# Fitting a helical minibinder to a polyhydroxyalkanoic acid synthase

A broad, greasy surface poses a problem of fit: many hydrophobic side chains can cover it, but only some match its contours, and the charged residues along its rim need partners or access to water. Such was the site on this target, a polyhydroxyalkanoic acid synthase (possibly a single domain of it) from an unclassified Oleiphilus.

Target sequence: MSVIQVVREHHLAHDEIKKISEDMVVSLAEEFGVKYHWEGDTVRFKGAGAKGRMTVLPQQVDLKMELGFLLMPLKSKIEKSIIRRLDECLS

Starting binder sequence: MSEEVRREVEREAERITDEIMREVEEALREAGEEEAESGEMRRWLRSLREAIRRSLRFVLMLAANLTLQLARANNN

Folding the sequences together gives this model.
Amino acid sequence: MSVIQVVREHHLAHDEIKKISEDMVVSLAEEFGVKYHWEGDTVRFKGAGAKGRMTVLPQQVDLKMELGFLLMPLKSKIEKSIIRRLDECLS
Amino acid sequence: MSEEVRREVEREAERITDEIMREVEEALREAGEEEAESGEMRRWLRSLREAIRRSLRFVLMLAANLTLQLARANNN
Repeated sequence: MSVIQVVREHHLAHDEIKKISEDMVVSLAEEFGVKYHWEGDTVRFKGAGAKGRMTVLPQQVDLKMELGFLLMPLKSKIEKSIIRRLDECLS
Repeated sequence: MSEEVRREVEREAERITDEIMREVEEALREAGEEEAESGEMRRWLRSLREAIRRSLRFVLMLAANLTLQLARANNN
């Protein structure tokens, strides 16, 4: 498994959460040199050794990311250990 | 985003990078790659470390920002 997923709940109106999500992505894109584009309620991004998307839903924001270094030919045991540690940090 | 949160993200990125590199080096040692501790292997490991750090800095910053922004918004 090479995908990291972060889900956070919200109780905001669609326009409010979409604005917050956009401001967040714009700010980080400028800092890290990441390109992005919207597809409806999903913003897709690529750069800084990662790619992914953030989807705005009625009561949650769903963030999925792939890390470039996990796509390298690493031994399966090492990759599983890395993913486990990242899940613990991001939860 | 506050400078304190940014410093925390940077520290976490470095800590996790260190842990990942220790596991990679241990796996190489267990696989009998001791002769591969040449200058080329060390340069490859250094390049890998930098790639990991860059990716983690971005991912952790994005996740932290999402968490903080939603926590702040939900309390309003």

All structures and binding effects here were predicted by computer, and none is an experimental finding.

The 76-residue binder had two helices. Helix 2 laid F58, M61, L62 and L66 against hydrophobic target residues including M24, L28, F32 and L63, while helix 1 reached the target's C-terminal helix around R85. Each trial made a few swaps in the binder and was compared with the reference, the best design up to that point.

## Along helix 2

Trial 1 made S55G+L70I. S55 had hydrogen-bonded to the backbone of target G49 and touched target F69, while L70 lay against target R8, H10 and V61. The pair ranked better and became the reference. In a shifted pose, I70 met target H10, L12 and I17, and G55 only grazed the target. On helix 1, E19 moved to target C89, and I20 to target L86 and L90. Losing the serine side chain may have let the helix settle differently, though either swap could have been responsible.

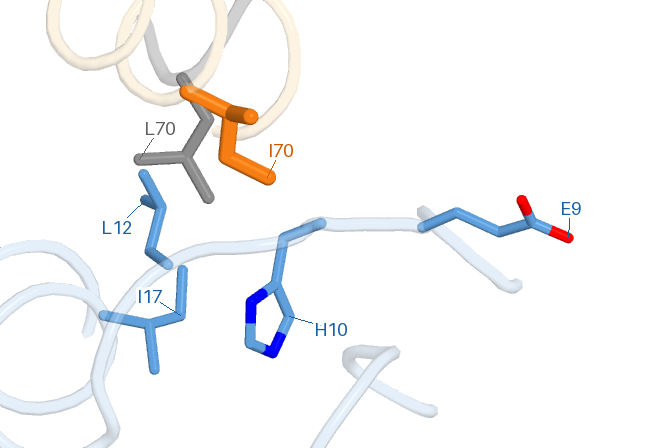
L70I near target H10, L12 and I17, with the old side chain gray, the new one orange and target residues blue. The close-ups each come from a single predicted structure, whose polar contacts are dashed; the description keeps to bonds found in a majority of the models.

Trial 2 tested A51L+L66R. A51 had touched target L70, and L66 had rested on target R8, M24 and V61. The variant ranked far lower, and no reliable pose emerged. Arginine plausibly brought an unwelcome charge into a greasy spot beside target R8.

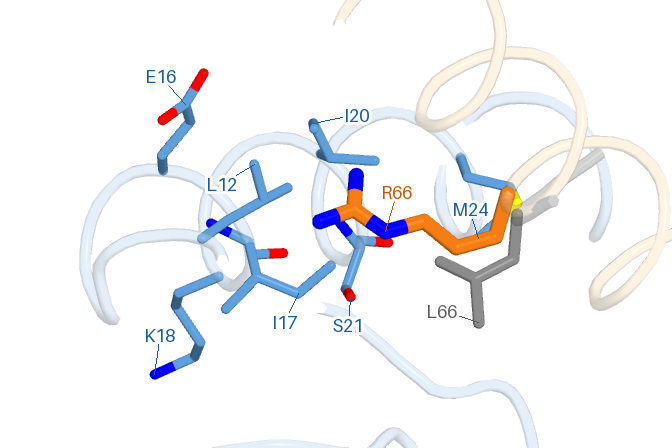
L66R overlaid on the reference pose, near target I17, I20, S21 and M24.

## Helix 1 and the central patch

Trial 3 introduced E12H+R15E at positions with no lasting target contact. It came out behind in the prediction. Neither new residue engaged the target, but the pose moved and binder E19 and I20 lost their new partners. Local contacts did not explain the result.

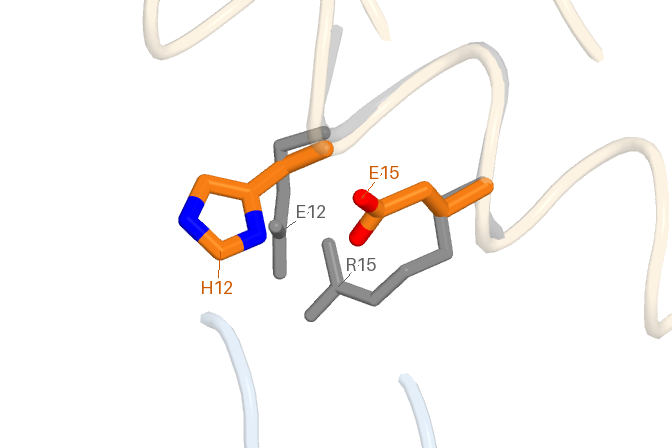
E12H+R15E, with no target residue close enough to be drawn.

Trial 4 combined I16E+E23S+A51V. I16 had barely reached target I4, E23 had paired with target R85 and leaned on target L86 and C89, and A51 had touched target L70. Predicted affinity was lower. The binder shifted, with E16 taking over the R85 salt bridge, S23 nearly free and V51 still on target L70. The replacement bridge apparently did not make up for the packing lost.

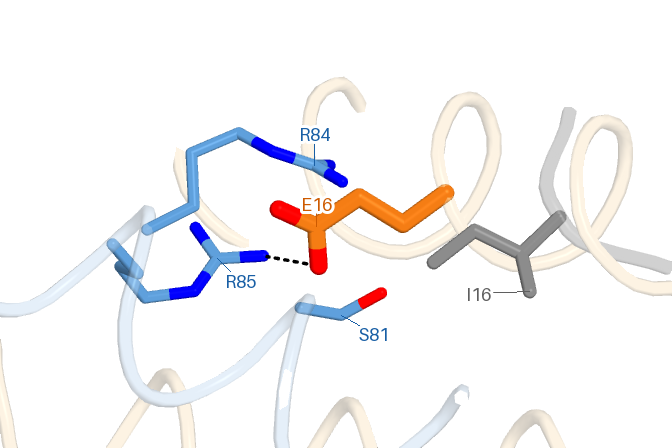
I16E beside target S81, R84 and R85.

In trial 5, V24I+L66N changed a valine on target I82 and the leucine on target R8, M24 and V61. The design ranked worse. In its altered pose I24 had no stable partner, and N66 faced target M54 and L63. An amide probably paid for leaving water without finding hydrogen bonds there.

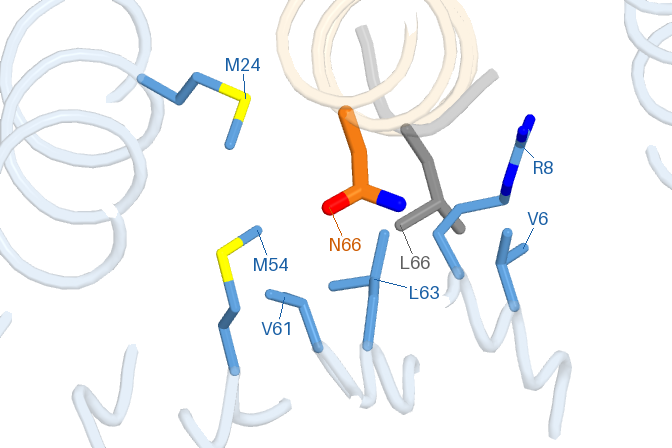
L66N among target R8, M24, M54, V61 and L63.

Trial 6 made E23K+R54K, replacing the glutamate paired with target R85 and an arginine that grazed target A48. The ranking was essentially unchanged, so the reference stayed. K23 still lay against R85, and K54 remained marginal. That salt bridge seemed dispensable, since even reversing the charge was tolerated.

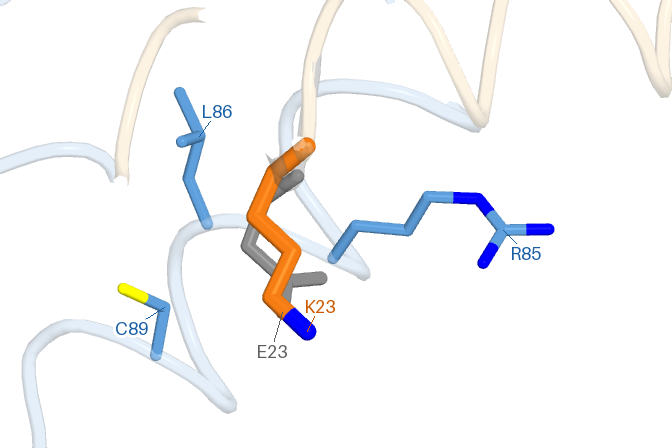
E23K beside target R85, L86 and C89.

Trial 7 shortened two neighbors with L62V+A63G. L62 had nestled among target M24, V25, L28 and L63, while A63 only brushed target V6, R8 and L63. This variant was predicted to bind far worse. The pose changed, and V62 reached target L28, L63 and M65 but no longer M24 or V25. Valine may have underfilled the pocket, and glycine may have loosened the helix.

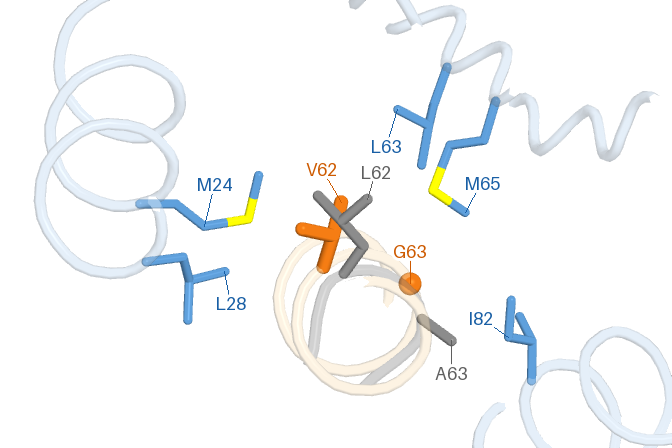
L62V+A63G with target M24, L28, L63, M65 and I82.

Trial 8 paired L48Q+L66Y. L48 had covered target L70 and L71, and L66 the patch at target M24 and V61. The design fell far behind in the prediction, with no dependable placement on the target. Both swaps put polar groups at hydrophobic contacts, a likely cost, and tyrosine also added bulk.

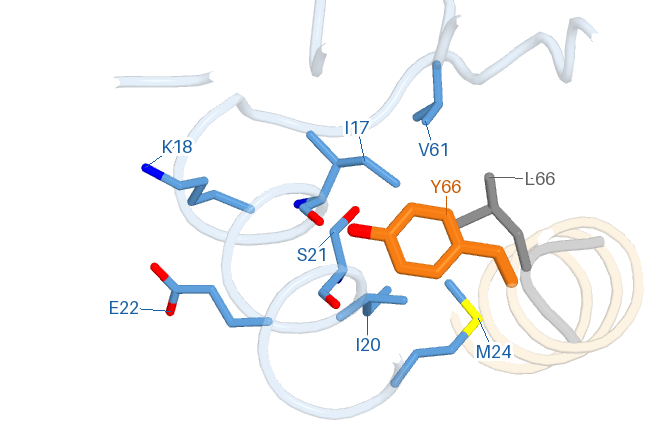
L66Y overlaid on the reference pose, near target I20, S21, M24 and V61.

Trial 9 tried A27Q+N74Y, where A27 had sat against target I82 and N74 had skimmed target L12. It ranked lower. Y74 found target H11, but Q27 held no steady contact in the shifted pose. Glutamine may have been too long and polar for the place alanine had occupied.

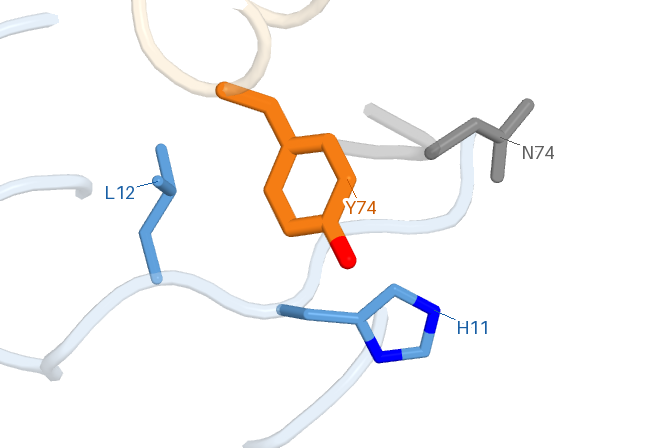
N74Y beside target H11 and L12.

Trial 10 brought together R6L+E19R+L62F. R6 had formed a salt bridge with target E31, E19 had touched target C89, and L62 had filled the pocket at target M24 and L28. Predicted affinity dropped. L6 made no lasting contact, R19 hydrogen-bonded to the backbone of C89, and F62 kept leucine's partners while adding target M54. The lost bridge or the rigid ring could have been the cost.

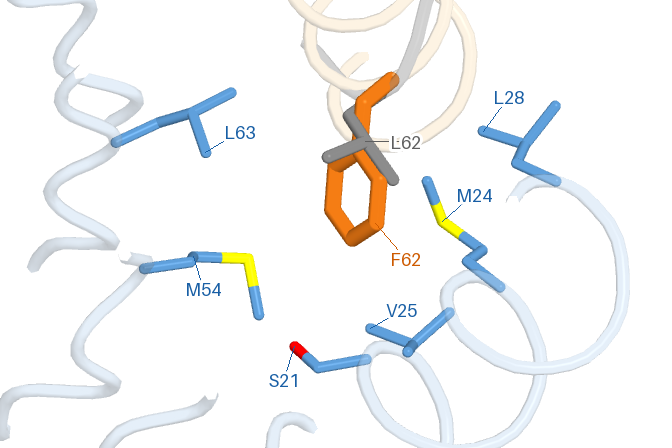
L62F among target M24, V25, L28, M54 and L63.

Trial 11 made I52L+L66F. I52 had lightly touched target M65, L67 and L70, and L66 sat on target R8, M24 and V61. The pair ranked worse. L52 met target F69, and F66 spread onto target V6, M54 and L63 as the pose moved. The ring may have wedged the binder out of position, so broader contact need not mean better fit.

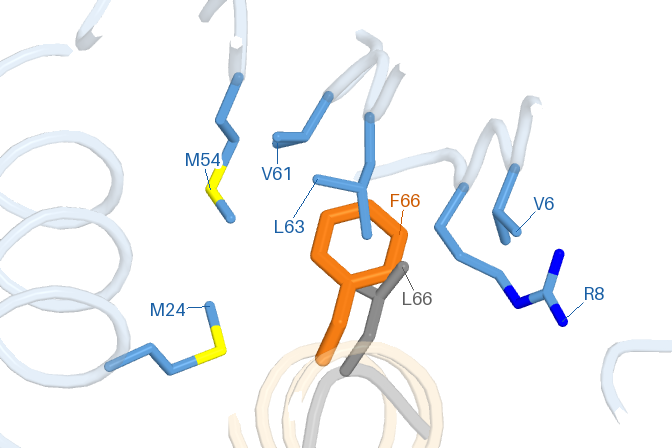
L66F with target V6, R8, M24, M54, V61 and L63.

Trial 12 used L28M+I52V+L66V, changing the same two positions and a leucine that grazed target I78. The prediction put it far behind. In another shifted pose, M28 rested on I78, V52 lost contact, and V66 touched target M24 and M54 but not R8 or V61. Together with the earlier swaps at 66, this suggested a need for leucine's shape as well as its hydrophobicity.

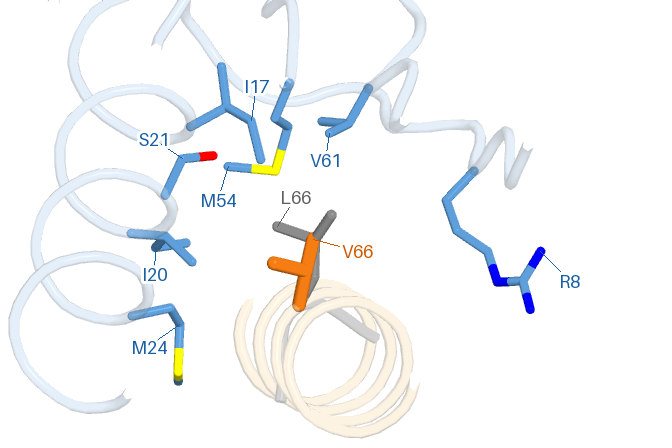
L66V near target R8, M24, M54 and V61.

## The pocket and the edges of the site

Trial 13 tested L62M+N74E. L62 had contacted target M24, V25, L28 and L63, while N74 scarcely reached target L12. Predicted affinity was higher, making this the reference. M62 traded target V25 for F45, and E74 lay along target H10, H11 and L12, hydrogen-bonding to the H11 backbone. Flexible methionine may have followed the pocket better than valine or phenylalanine, though the new hydrogen bond could equally have explained the gain.

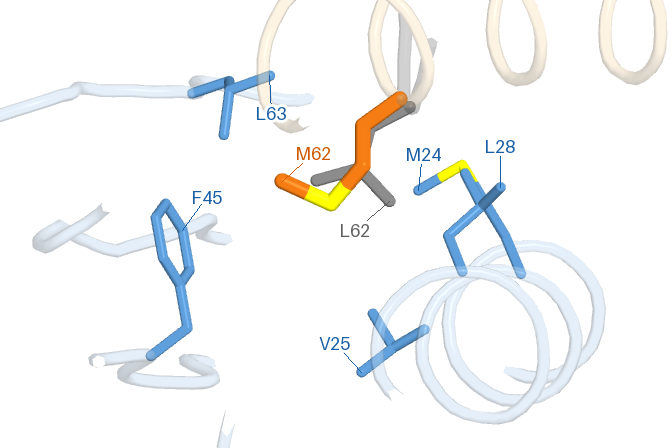
L62M among target M24, V25, L28, F45 and L63.

Trial 14 made R15E+E40A, at two positions without stable target partners. It was predicted to bind worse. Both stayed unengaged while helix 1 moved, and the contacts offered no clear cause.

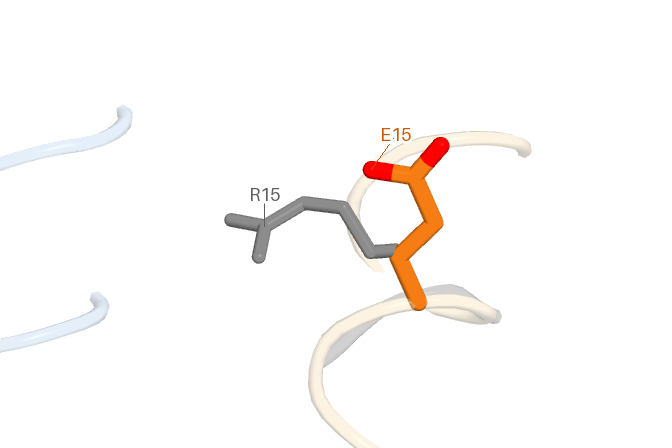
R15E, with no target residue near enough to be shown.

Trial 15 combined E35M+A64L+T67A. E35, in the connecting loop, and A64 had lacked steady contacts, and T67 had hydrogen-bonded to target R8. The design came out ahead in the prediction and became the reference. M35 stayed free, L64 reached target I82 and R85, and A67 touched target R8 and L86. The pose shifted too: binder E19 and I20 left their partners from trial 1, and binder E12 now paired with target R85. Added hydrophobic packing on the target's C-terminal helix probably outweighed the lost hydrogen bond.

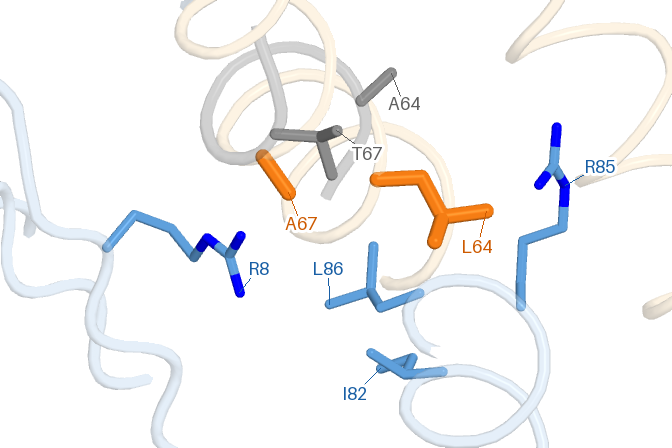
A64L+T67A with target R8, I82, R85 and L86.

## Around the target's C-terminal helix and across the site

Trial 16 repeated E12H+R15E on this reference, where E12 had a salt bridge to target R85 and R15 remained free. It ranked higher and was carried forward. H12 hydrogen-bonded to R85 and touched target C89, while E15 supplied the salt bridge. The same swaps had ranked worse in trial 3, so their value likely depended on a pose that brought them within reach of R85.

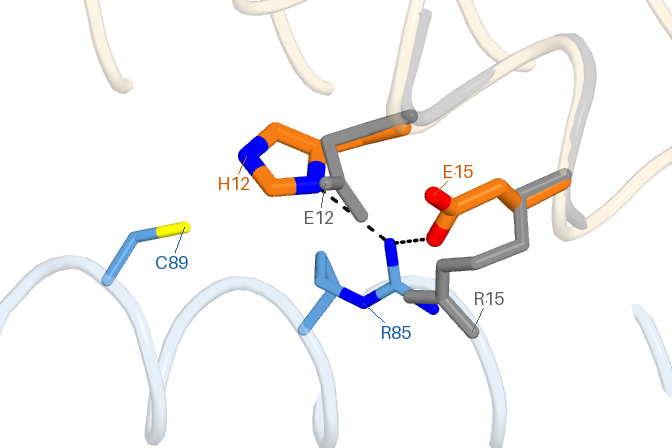
E12H+R15E beside target R85 and C89.

Trial 17 made E37G+N65S+L68F. E37 had no regular partner, N65 touched target M24, and L68 touched target L90. The design ranked about level and was not kept. G37 remained free, S65 retained M24, and F68 extended to target L86 and C89. Contacts lost by binder M1 and H12 may have offset the added packing.

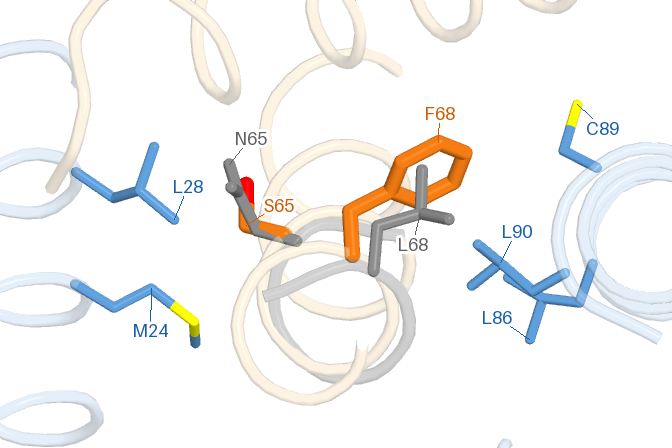
N65S+L68F with target M24, L28, L86, C89 and L90.

Trial 18 tried R54Q+V59L. In the current pose R54 lay on target F32 and hydrogen-bonded to the backbone of target E31 and F32, while V59 touched target M65. Predicted affinity was far lower. Q54 lost those bonds, and L59 extended to target I4 and L63. Glutamine probably lacked the reach that arginine now needed, although leucine might also have crowded the interface.

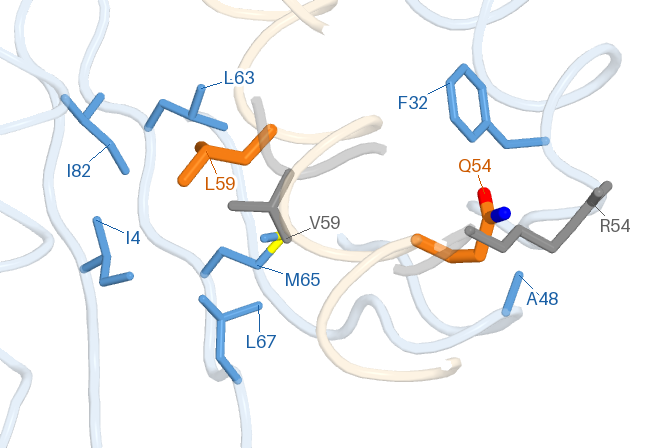
R54Q+V59L near target I4, F32, A48, L63 and M65.

Trial 19 enlarged two alanines with A51K+A73L. A51 had grazed target L70, and A73 target L12 and I20. The ranking hardly moved, and the reference was retained. K51 settled on target L70 and L73 on target I20, while binder M1 left target D23. These peripheral positions seemed to have room for bulk without rewarding it.

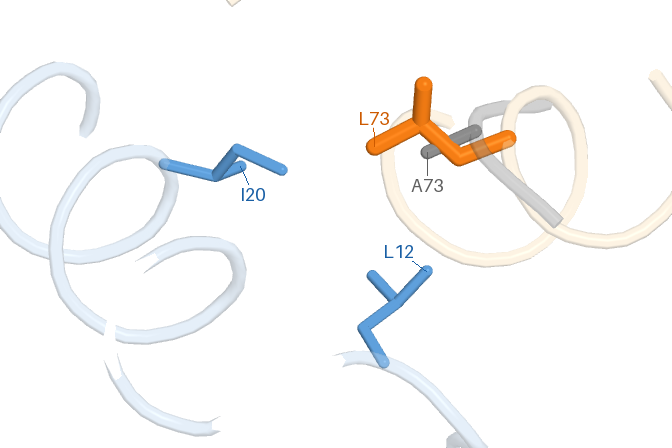
A73L beside target L12 and I20.

## What the predictions favor

The best design came from trial 16. It carried E12H+R15E+E35M+S55G+L62M+A64L+T67A+L70I+N74E and ranked far better than the start, with a confidently predicted interface.

Final binder sequence: MSEEVRREVERHAEEITDEIMREVEEALREAGEEMAESGEMRRWLRSLREAIRRGLRFVLMMALNLALQIARAENN

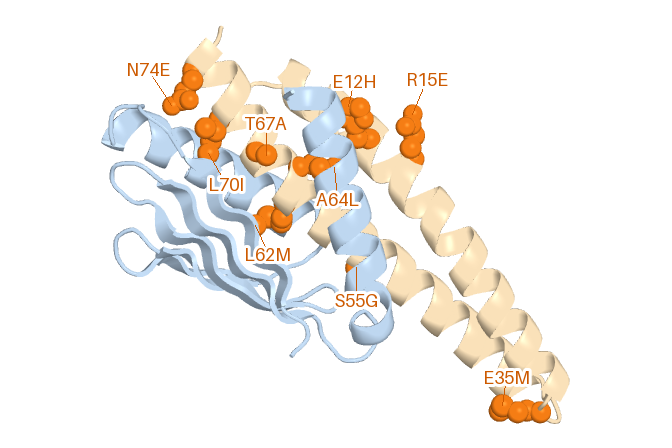
The final complex, with the target pale blue, the binder pale orange and side chains changed from the start as orange spheres.

The predictions favor a closely fitted hydrophobic face on helix 2. Binder F58 and M61 cover the area around target F32, flexible M62 enters the pocket at target M24, L28 and F45, and L66 sits by target R8 and V61. L64 and a small A67 meet the target's C-terminal helix, with I70 near target H10 and I17.

At the rim, they favor polar side chains that reach a partner: binder H12 and E15 at target R85, R6 at target E31, R54 at the backbone of target E31 and F32, and E74 at the backbone of target H11.

Because swaps were always made in groups, single-position lessons remain inferences. Still, every design that replaced L66 ranked lower, whether with a charged, polar, aromatic or smaller residue. The predictions also argue against valine or phenylalanine at 62, against R54Q+V59L, and against judging a rim swap without knowing the pose it will sit in.